# Reshaping a minibinder against a plasmid mobilization protein

Our target was the plasmid mobilization protein from Campylobacter upsaliensis.

Target sequence: MMKKINENEKKIIKKNIRFTPGEYSEIQKKAKELKMNFSQFVIFATLNKKSSSKKIPLFKELITQIAGTSNNLNQITRICNTQKSLNAHIVSNLILAINDLQEKIQIITKELNK

Starting binder: SIMRLMSRLVNVQRVILEALLNGATPDEVQDLVEALLERRGKIEKKMLKEAVKAQMANNGDPKAYEKALEKIFARFEEEEEEEEEEEEQ

Backbone model:
Amino acid sequence: MMKKINENEKKIIKKNIRFTPGEYSEIQKKAKELKMNFSQFVIFATLNKKSSSKKIPLFKELITQIAGTSNNLNQITRICNTQKSLNAHIVSNLILAINDLQEKIQIITKELNK
Amino acid sequence: SIMRLMSRLVNVQRVILEALLNGATPDEVQDLVEALLERRGKIEKKMLKEAVKAQMANNGDPKAYEKALEKIFARFEEEEEEEEEEEEQ
């Protein structure tokens, strides 16, 4: 549920912002789709955004960890195919990494769904 | 959401590792992965299959895999939003 903006407050602070023609056109199109003027849409979108810009570093960290476990898993798969043996140290480290990654995903998912 | 897709992809990695520990052949591992993915919704199955395919194609280049995952997750979020809008109609 989005938090309502206080409609009774006067807007007394002014900032000049420059846009490219493409940025302006796209923002105006989205504002029109929601039946908002340009200023209303920009304020609404920035105040009610569920932190997708904050999410980018977090998602990138998770993707990097997933890629690391994937690389280790591929190495184990190749060893199994050629030698039919598993290095206990590598397997143990991979199990711990997968468990840690699943736990991080669960914690972050709960925080995002609040 | 993207978090659900990430969680399920990590679960696929766990299933693969557990199968290898139990002596599964590459063909048996592939069958297990396919069965796991069939339990998922249409869009998730498509994206997870693409992610697993990218994983298997990754030959010591995790940066290429990272870029592939970023694209897959971005497409997943767009397609999931479109599906929800259609159902509301």

Nothing here was measured; every structure and every change in binding was a computed prediction.

## Step 1: Asn11 to Asp, Gln13 to Lys, Leu21 to Pro

We began in the binder's first helix. Asn11 grazed target Gln102, Leu21 rested on target Val91, and Gln13 lay against target Leu73, hydrogen-bonding to target Thr69 and the Ile66 backbone.

As a variant of the starting design, our first incumbent, this was predicted to be a far weaker binder. It had no reliable placement on the target. Proline probably disrupted the helix, though the new charges could also have hurt.

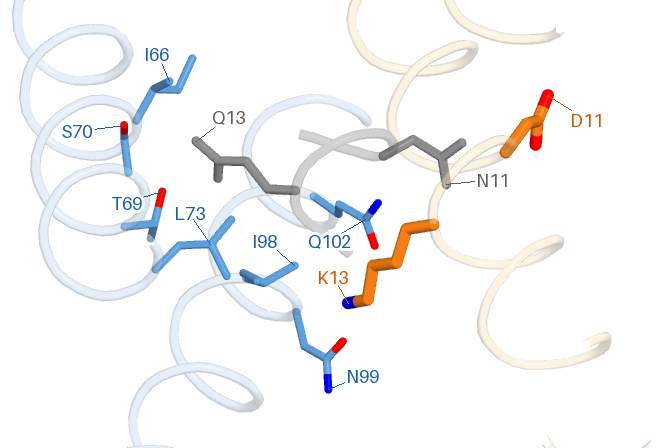
Gln13 to Lys and Asn11 to Asp, overlaid on the earlier pose, with old side chains gray, new ones orange, and target residues including Thr69 and Gln102 blue. These views use one predicted model apiece and draw its polar contacts as dashes; a bond that most other predictions lack is treated as absent in the text.

## Step 2: Met3 to Leu

Near the start of that helix, Met3 sat among target Phe59, Leu62, Ile105, Ile108 and Leu112.

Basically, leucine pushed predicted binding upward, giving us a new incumbent. It touched target Phe59, Ile108 and Thr109, while binder Ser7 replaced Arg14 in hydrogen-bonding to target Gln102. Perhaps the less flexible side chain seated the helix better on this greasy patch.

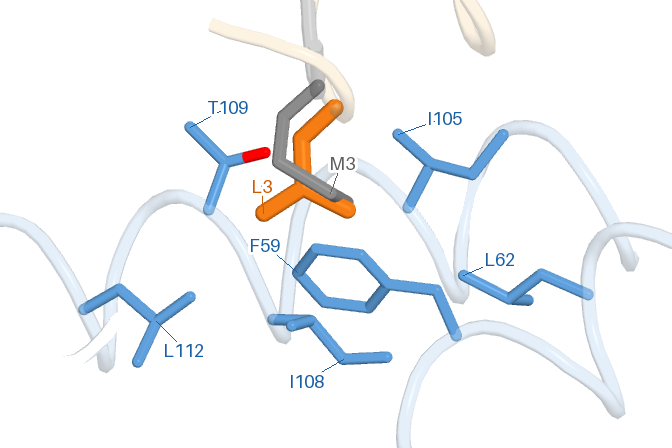
Met3 to Leu, with target Phe59, Ile108 and Thr109.

## Step 3: Gln55 to Asn

Over in the binder's third helix, Gln55 hydrogen-bonded to target Ser70 and Asn74.

Next to the incumbent, the asparagine variant was predicted to bind far worse. It still touched target Ser70 and kept a backbone bond to target Asn74, but the side-chain bonds vanished and the binder shifted. In this setting, the shorter amide apparently could not reach its partners.

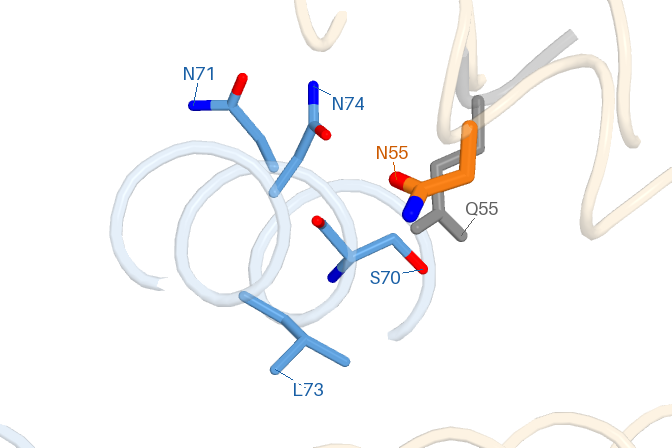
Gln55 to Asn, with target Ser70 and Asn74.

## Step 4: Leu21 to Phe, Pro26 to Arg, Phe73 to His

Binder Leu21 touched target Val91, Pro26 in the second helix brushed target Asn81, and Phe73 in the fourth leaned on target Ile63.

This variant of the incumbent was a far weaker binder in the prediction, with no dependable docking position. Crowding at position 21 or a polar ring at 73 might have been responsible, but we could not separate the mutations.

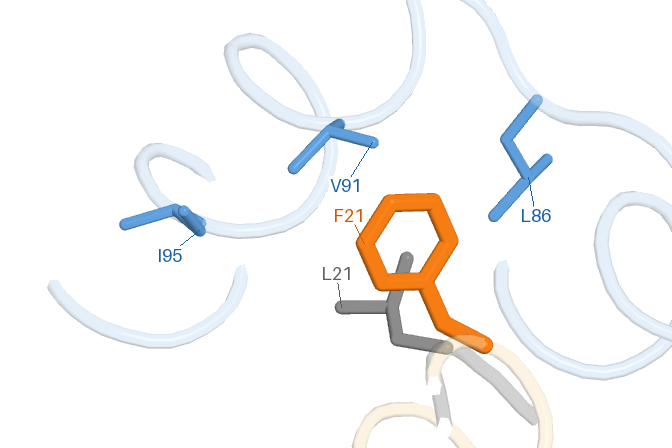
Leu21 to Phe, with target Leu86, Val91 and Ile95.

## Step 5: Leu17 to Ile

Back in the first helix, Leu17 nestled among target Leu73, Ile76, Leu94 and Ile95.

Simply moving that branch pushed predicted binding sharply downward. Isoleucine traded target Ile76 for Val91, which hardly explained so large a loss. Branching beside the backbone may have fitted this hydrophobic patch poorly.

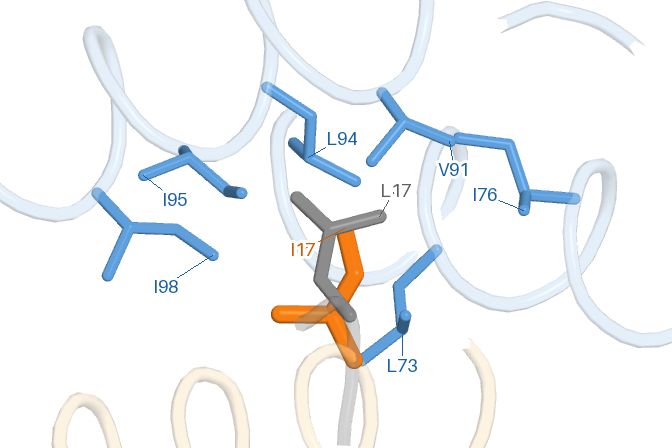
Leu17 to Ile, with target Leu73, Ile76 and Val91.

## Step 6: Tyr65 to Phe

Tyr65, in the binder's fourth helix, lay across target Ala67 and Ser70.

Next to the incumbent, the phenylalanine variant was expected to bind worse. The ring kept its neighbors, but hydrogen bonds from binder Gln55 to target Asn74 and binder Gly60 to target Asn71 disappeared. The hydroxyl may have helped position this polar region indirectly.

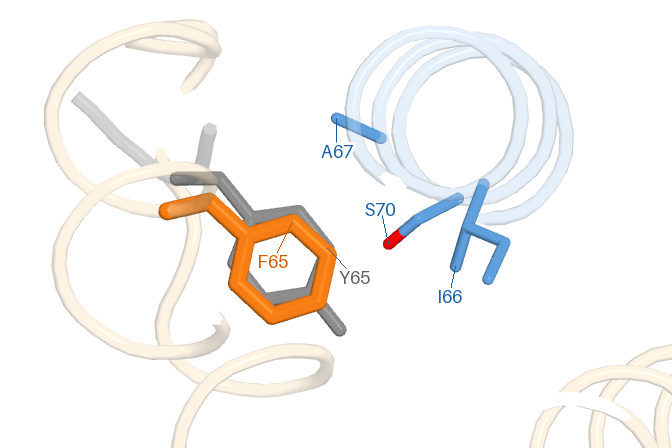
Tyr65 to Phe, with target Ala67 and Ser70.

## Step 7: Leu3 to Tyr, Gln55 to Asn, Pro62 to Met

Binder Leu3 touched target Phe59, Ile108 and Thr109. Gln55 bonded to target Ser70 and Asn74, and Pro62, in the fourth helix, met target Asn71.

The resulting variant was modelled as a much weaker binder than the incumbent. No trustworthy complex emerged, so contacts offered no explanation, although tyrosine may have been too bulky for leucine's place.

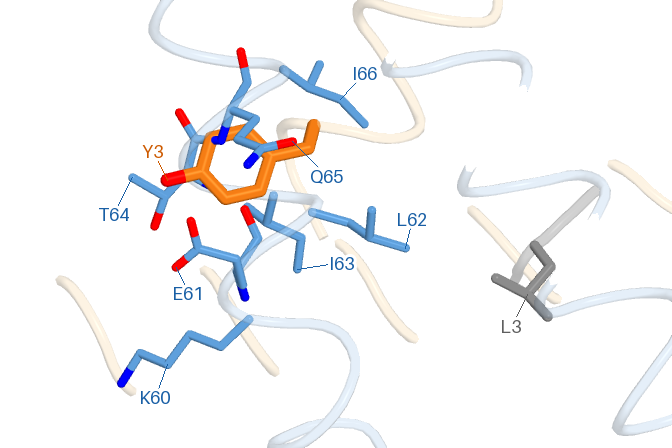
Leu3 to Tyr, overlaid on the earlier pose, with target Leu62, Ile63 and Ile66.

## Step 8: Ile2 to Met, Glu70 to Met, Ala74 to Leu

At the binder's tip, Ile2 touched target Ile56. In the fourth helix, Ala74 grazed that same residue and Glu70 lay against target Ile63.

Together, these mutations pushed computed binding upward, and all entered the incumbent. Met2 reached target Phe59, Met70 stayed on target Ile63, and Leu74 found no lasting partner. Better hydrophobic matching plausibly outweighed the hydrogen bonds lost at target Asn71 and Asn74, though no single mutation could take the credit.

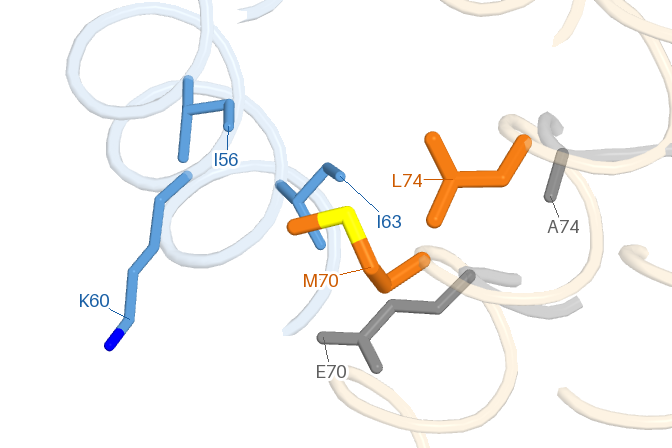
Glu70 to Met and Ala74 to Leu, with target Ile56, Lys60 and Ile63.

## Step 9: Leu9 to Val, Lys71 to Asp

Leu9, in the first helix, pressed against target Ile66, while Lys71, in the fourth, had no regular target partner.

Beside the incumbent, this variant was predicted to bind worse. Val9 only skimmed target Ile66, and Asp71 stayed clear. Valine was probably too short, although the charge reversal may have contributed.

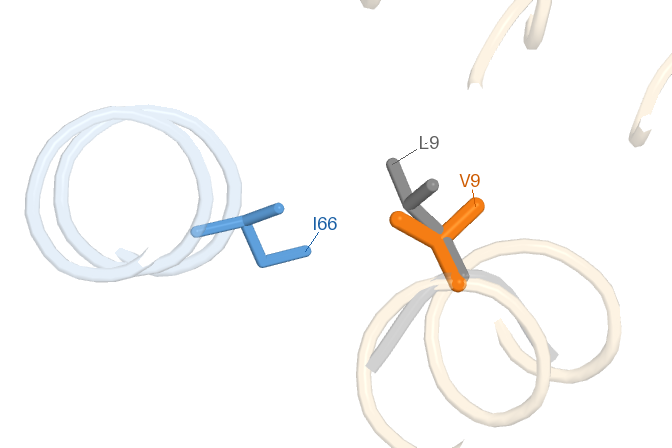
Leu9 to Val, with target Ile66.

## Step 10: Met6 to Ala, Lys67 to Glu

Met6 reached from the first helix into target Phe59, Leu62, Ile63 and Ile66. Lys67, in the fourth, lay outside the interface.

Basically, the pair left predicted binding about where it was, and the incumbent stayed. Ala6 merely brushed target Leu62, Ile66 and Ile105, and Glu67 remained unengaged. The contacts did not explain why the lost packing cost so little.

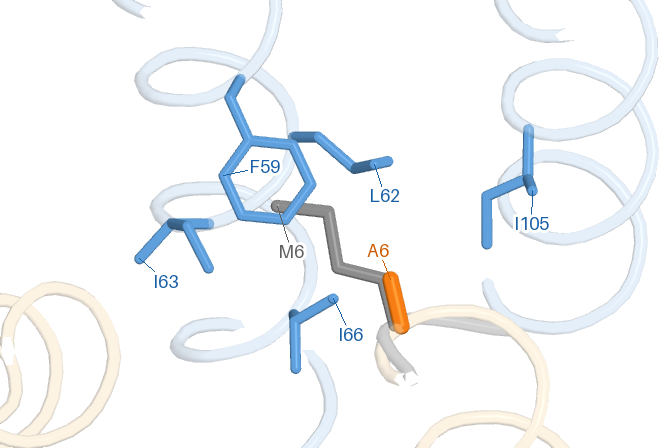
Met6 to Ala, with target Phe59, Leu62 and Ile66.

## Step 11: Gln55 to Asn, Glu77 to Ala

By now, binder Gln55 hydrogen-bonded to target Ser70 and held target Asn74 only through a backbone bond. Glu77, in the fourth helix, made no consistent contact.

As a variant of the incumbent, this was predicted to be a stronger binder, and it took over. Asn55 hydrogen-bonded to target Asn74, Ala77 stayed off the target, and binder Leu20 and Leu21 picked up target Leu86 and Ala88, respectively. Remember that asparagine alone fared badly in step 3. Either Ala77 or the mutations from step 8 may have changed what suited this position.

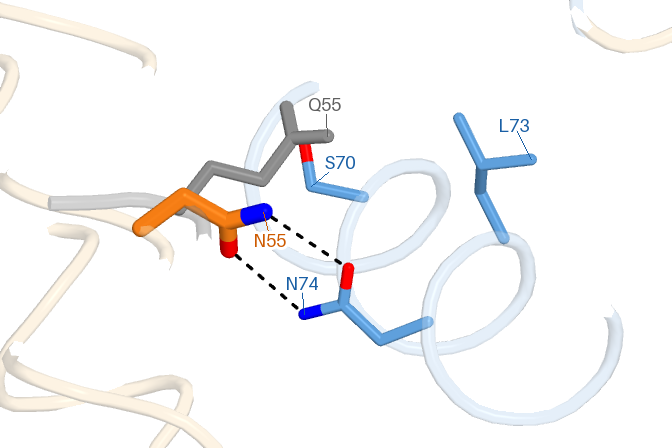
Gln55 to Asn, with target Ser70, Leu73 and Asn74.

## Step 12: Leu37 to Ile, Lys67 to Glu

Neither Leu37, in the binder's second helix, nor Lys67 steadily touched the target.

Next to the incumbent, this variant bound about equally well in the prediction and was not kept. Both replacements also stayed outside the interface, which probably explained the indifference.

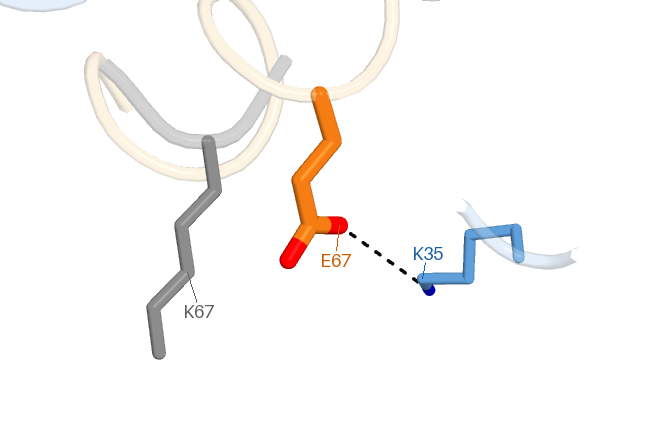
Lys67 to Glu, with target Lys35.

## Step 13: Leu17 to Ile, Glu18 to Asp

Binder Leu17 now touched target Leu73, Val91, Leu94 and Ile95, and its neighbor Glu18 grazed target Ile95.

This variant came out as a far weaker predicted binder than the incumbent. Ile17 gained target Ile76, but both new residues let go of target Ile95. Together with step 5, that suggested leucine's shape mattered beyond its hydrophobicity.

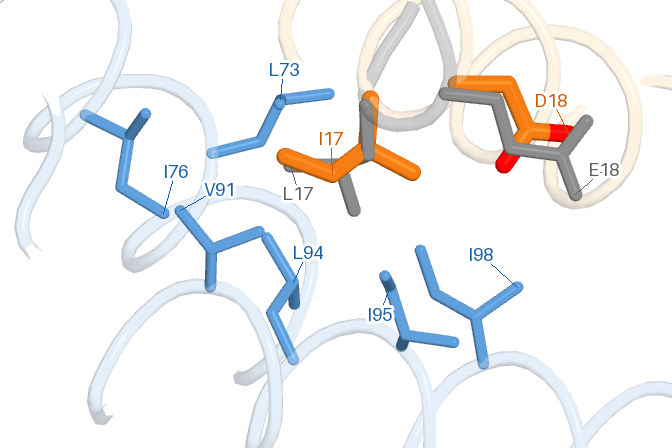
Leu17 to Ile and Glu18 to Asp, with target Ile76, Leu94 and Ile95.

## Step 14: Met6 to Ala

Binder Met6 still lay among target Phe59, Leu62, Ile63 and Ile66.

On its own, alanine pushed modelled binding steeply downward. Of those partners it retained only Phe59, probably leaving a hollow. Why had step 10 been spared? Its accompanying Glu67 or its earlier background might have softened the loss.

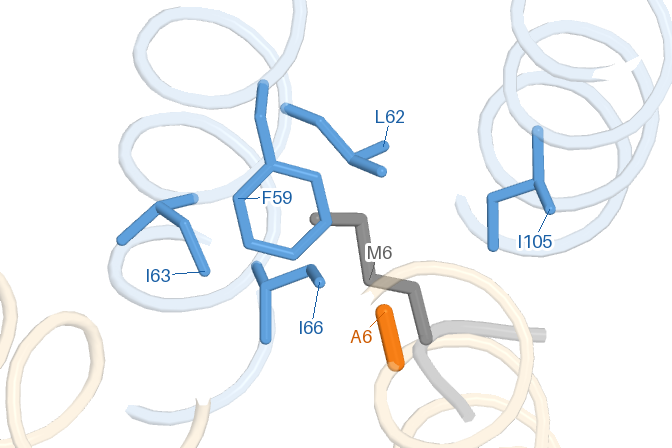
Met6 to Ala, with target Phe59, Leu62, Ile63 and Ile66.

## Step 15: Gln13 to Asp, Asn58 to His

Binder Gln13 hydrogen-bonded to target Thr69 and Ser70 and leaned on target Leu73. Asn58, in the third helix, had no stable partner.

Compared with the incumbent, this variant was expected to bind worse. Asp13 kept target Ser70 and Leu73 but lost Thr69, while His58 remained unengaged. The shorter, charged side chain seemed the likelier cause.

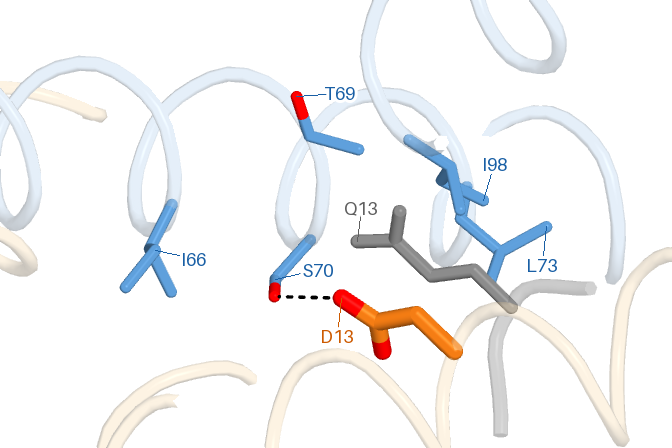
Gln13 to Asp, with target Thr69, Ser70 and Leu73.

## Step 16: Met6 to Ala, Lys67 to Glu, Phe73 to Ile

Binder Met6 occupied its hydrophobic cluster, Lys67 stood apart, and Phe73 covered target Ile63.

Basically, this combination drove predicted binding far downward. Ala6 just skimmed target Phe59 and Ile66, Ile73 turned to target Phe59, and Glu67 found no partner. Uncovering target Ile63 from both helices probably hurt, and Glu67 brought no rescue here.

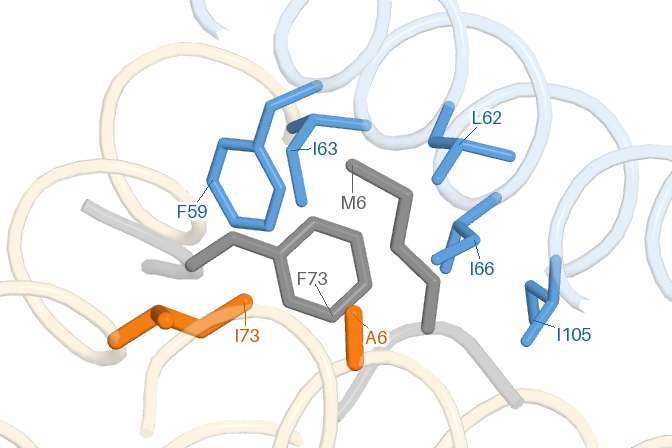
Met6 to Ala and Phe73 to Ile, with target Phe59, Ile63 and Ile66.

## What the target asked of a binder

The overall best was the incumbent from step 11, predicted to bind far better than the start. It carried Met2, Leu3, Asn55, Met70, Leu74 and Ala77.

Final binder: SMLRLMSRLVNVQRVILEALLNGATPDEVQDLVEALLERRGKIEKKMLKEAVKANMANNGDPKAYEKALMKIFLRFAEEEEEEEEEEEQ

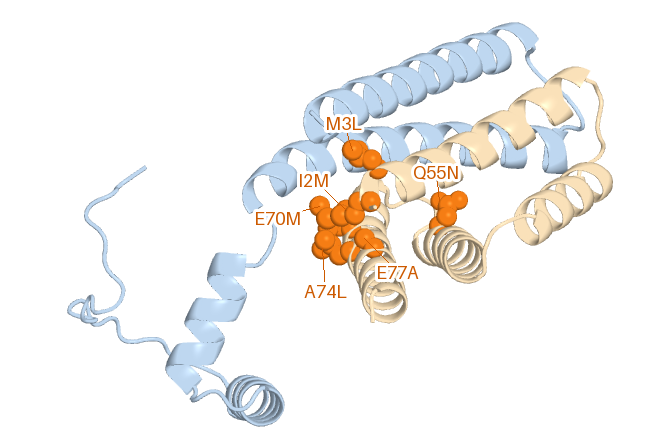
The final complex, with the target pale blue, the binder pale orange, and side chains changed from the start as orange spheres.

The predictions favored a well-fitted hydrophobic stripe along the binder's first helix: Leu3 against target Phe59 and Ile108, long side chains such as Met6 and Leu9 against target Ile66, and Leu17 against target Leu73 and Ile95. From the fourth helix, Met70 and Phe73 covered target Ile63, and tyrosine was preferred to phenylalanine at position 65.

For the target's polar Thr69, Ser70 and Asn74, the predictions favored neutral amides at binder positions 13 and 55, with the best length at 55 depending on context. They disfavored isoleucine at 17 and, in the final background, alanine at 6. More tentatively, because other mutations came along, they argued against charge at 13, valine at 9, an aromatic ring at 3 or 21, proline at 21, and replacing Phe73.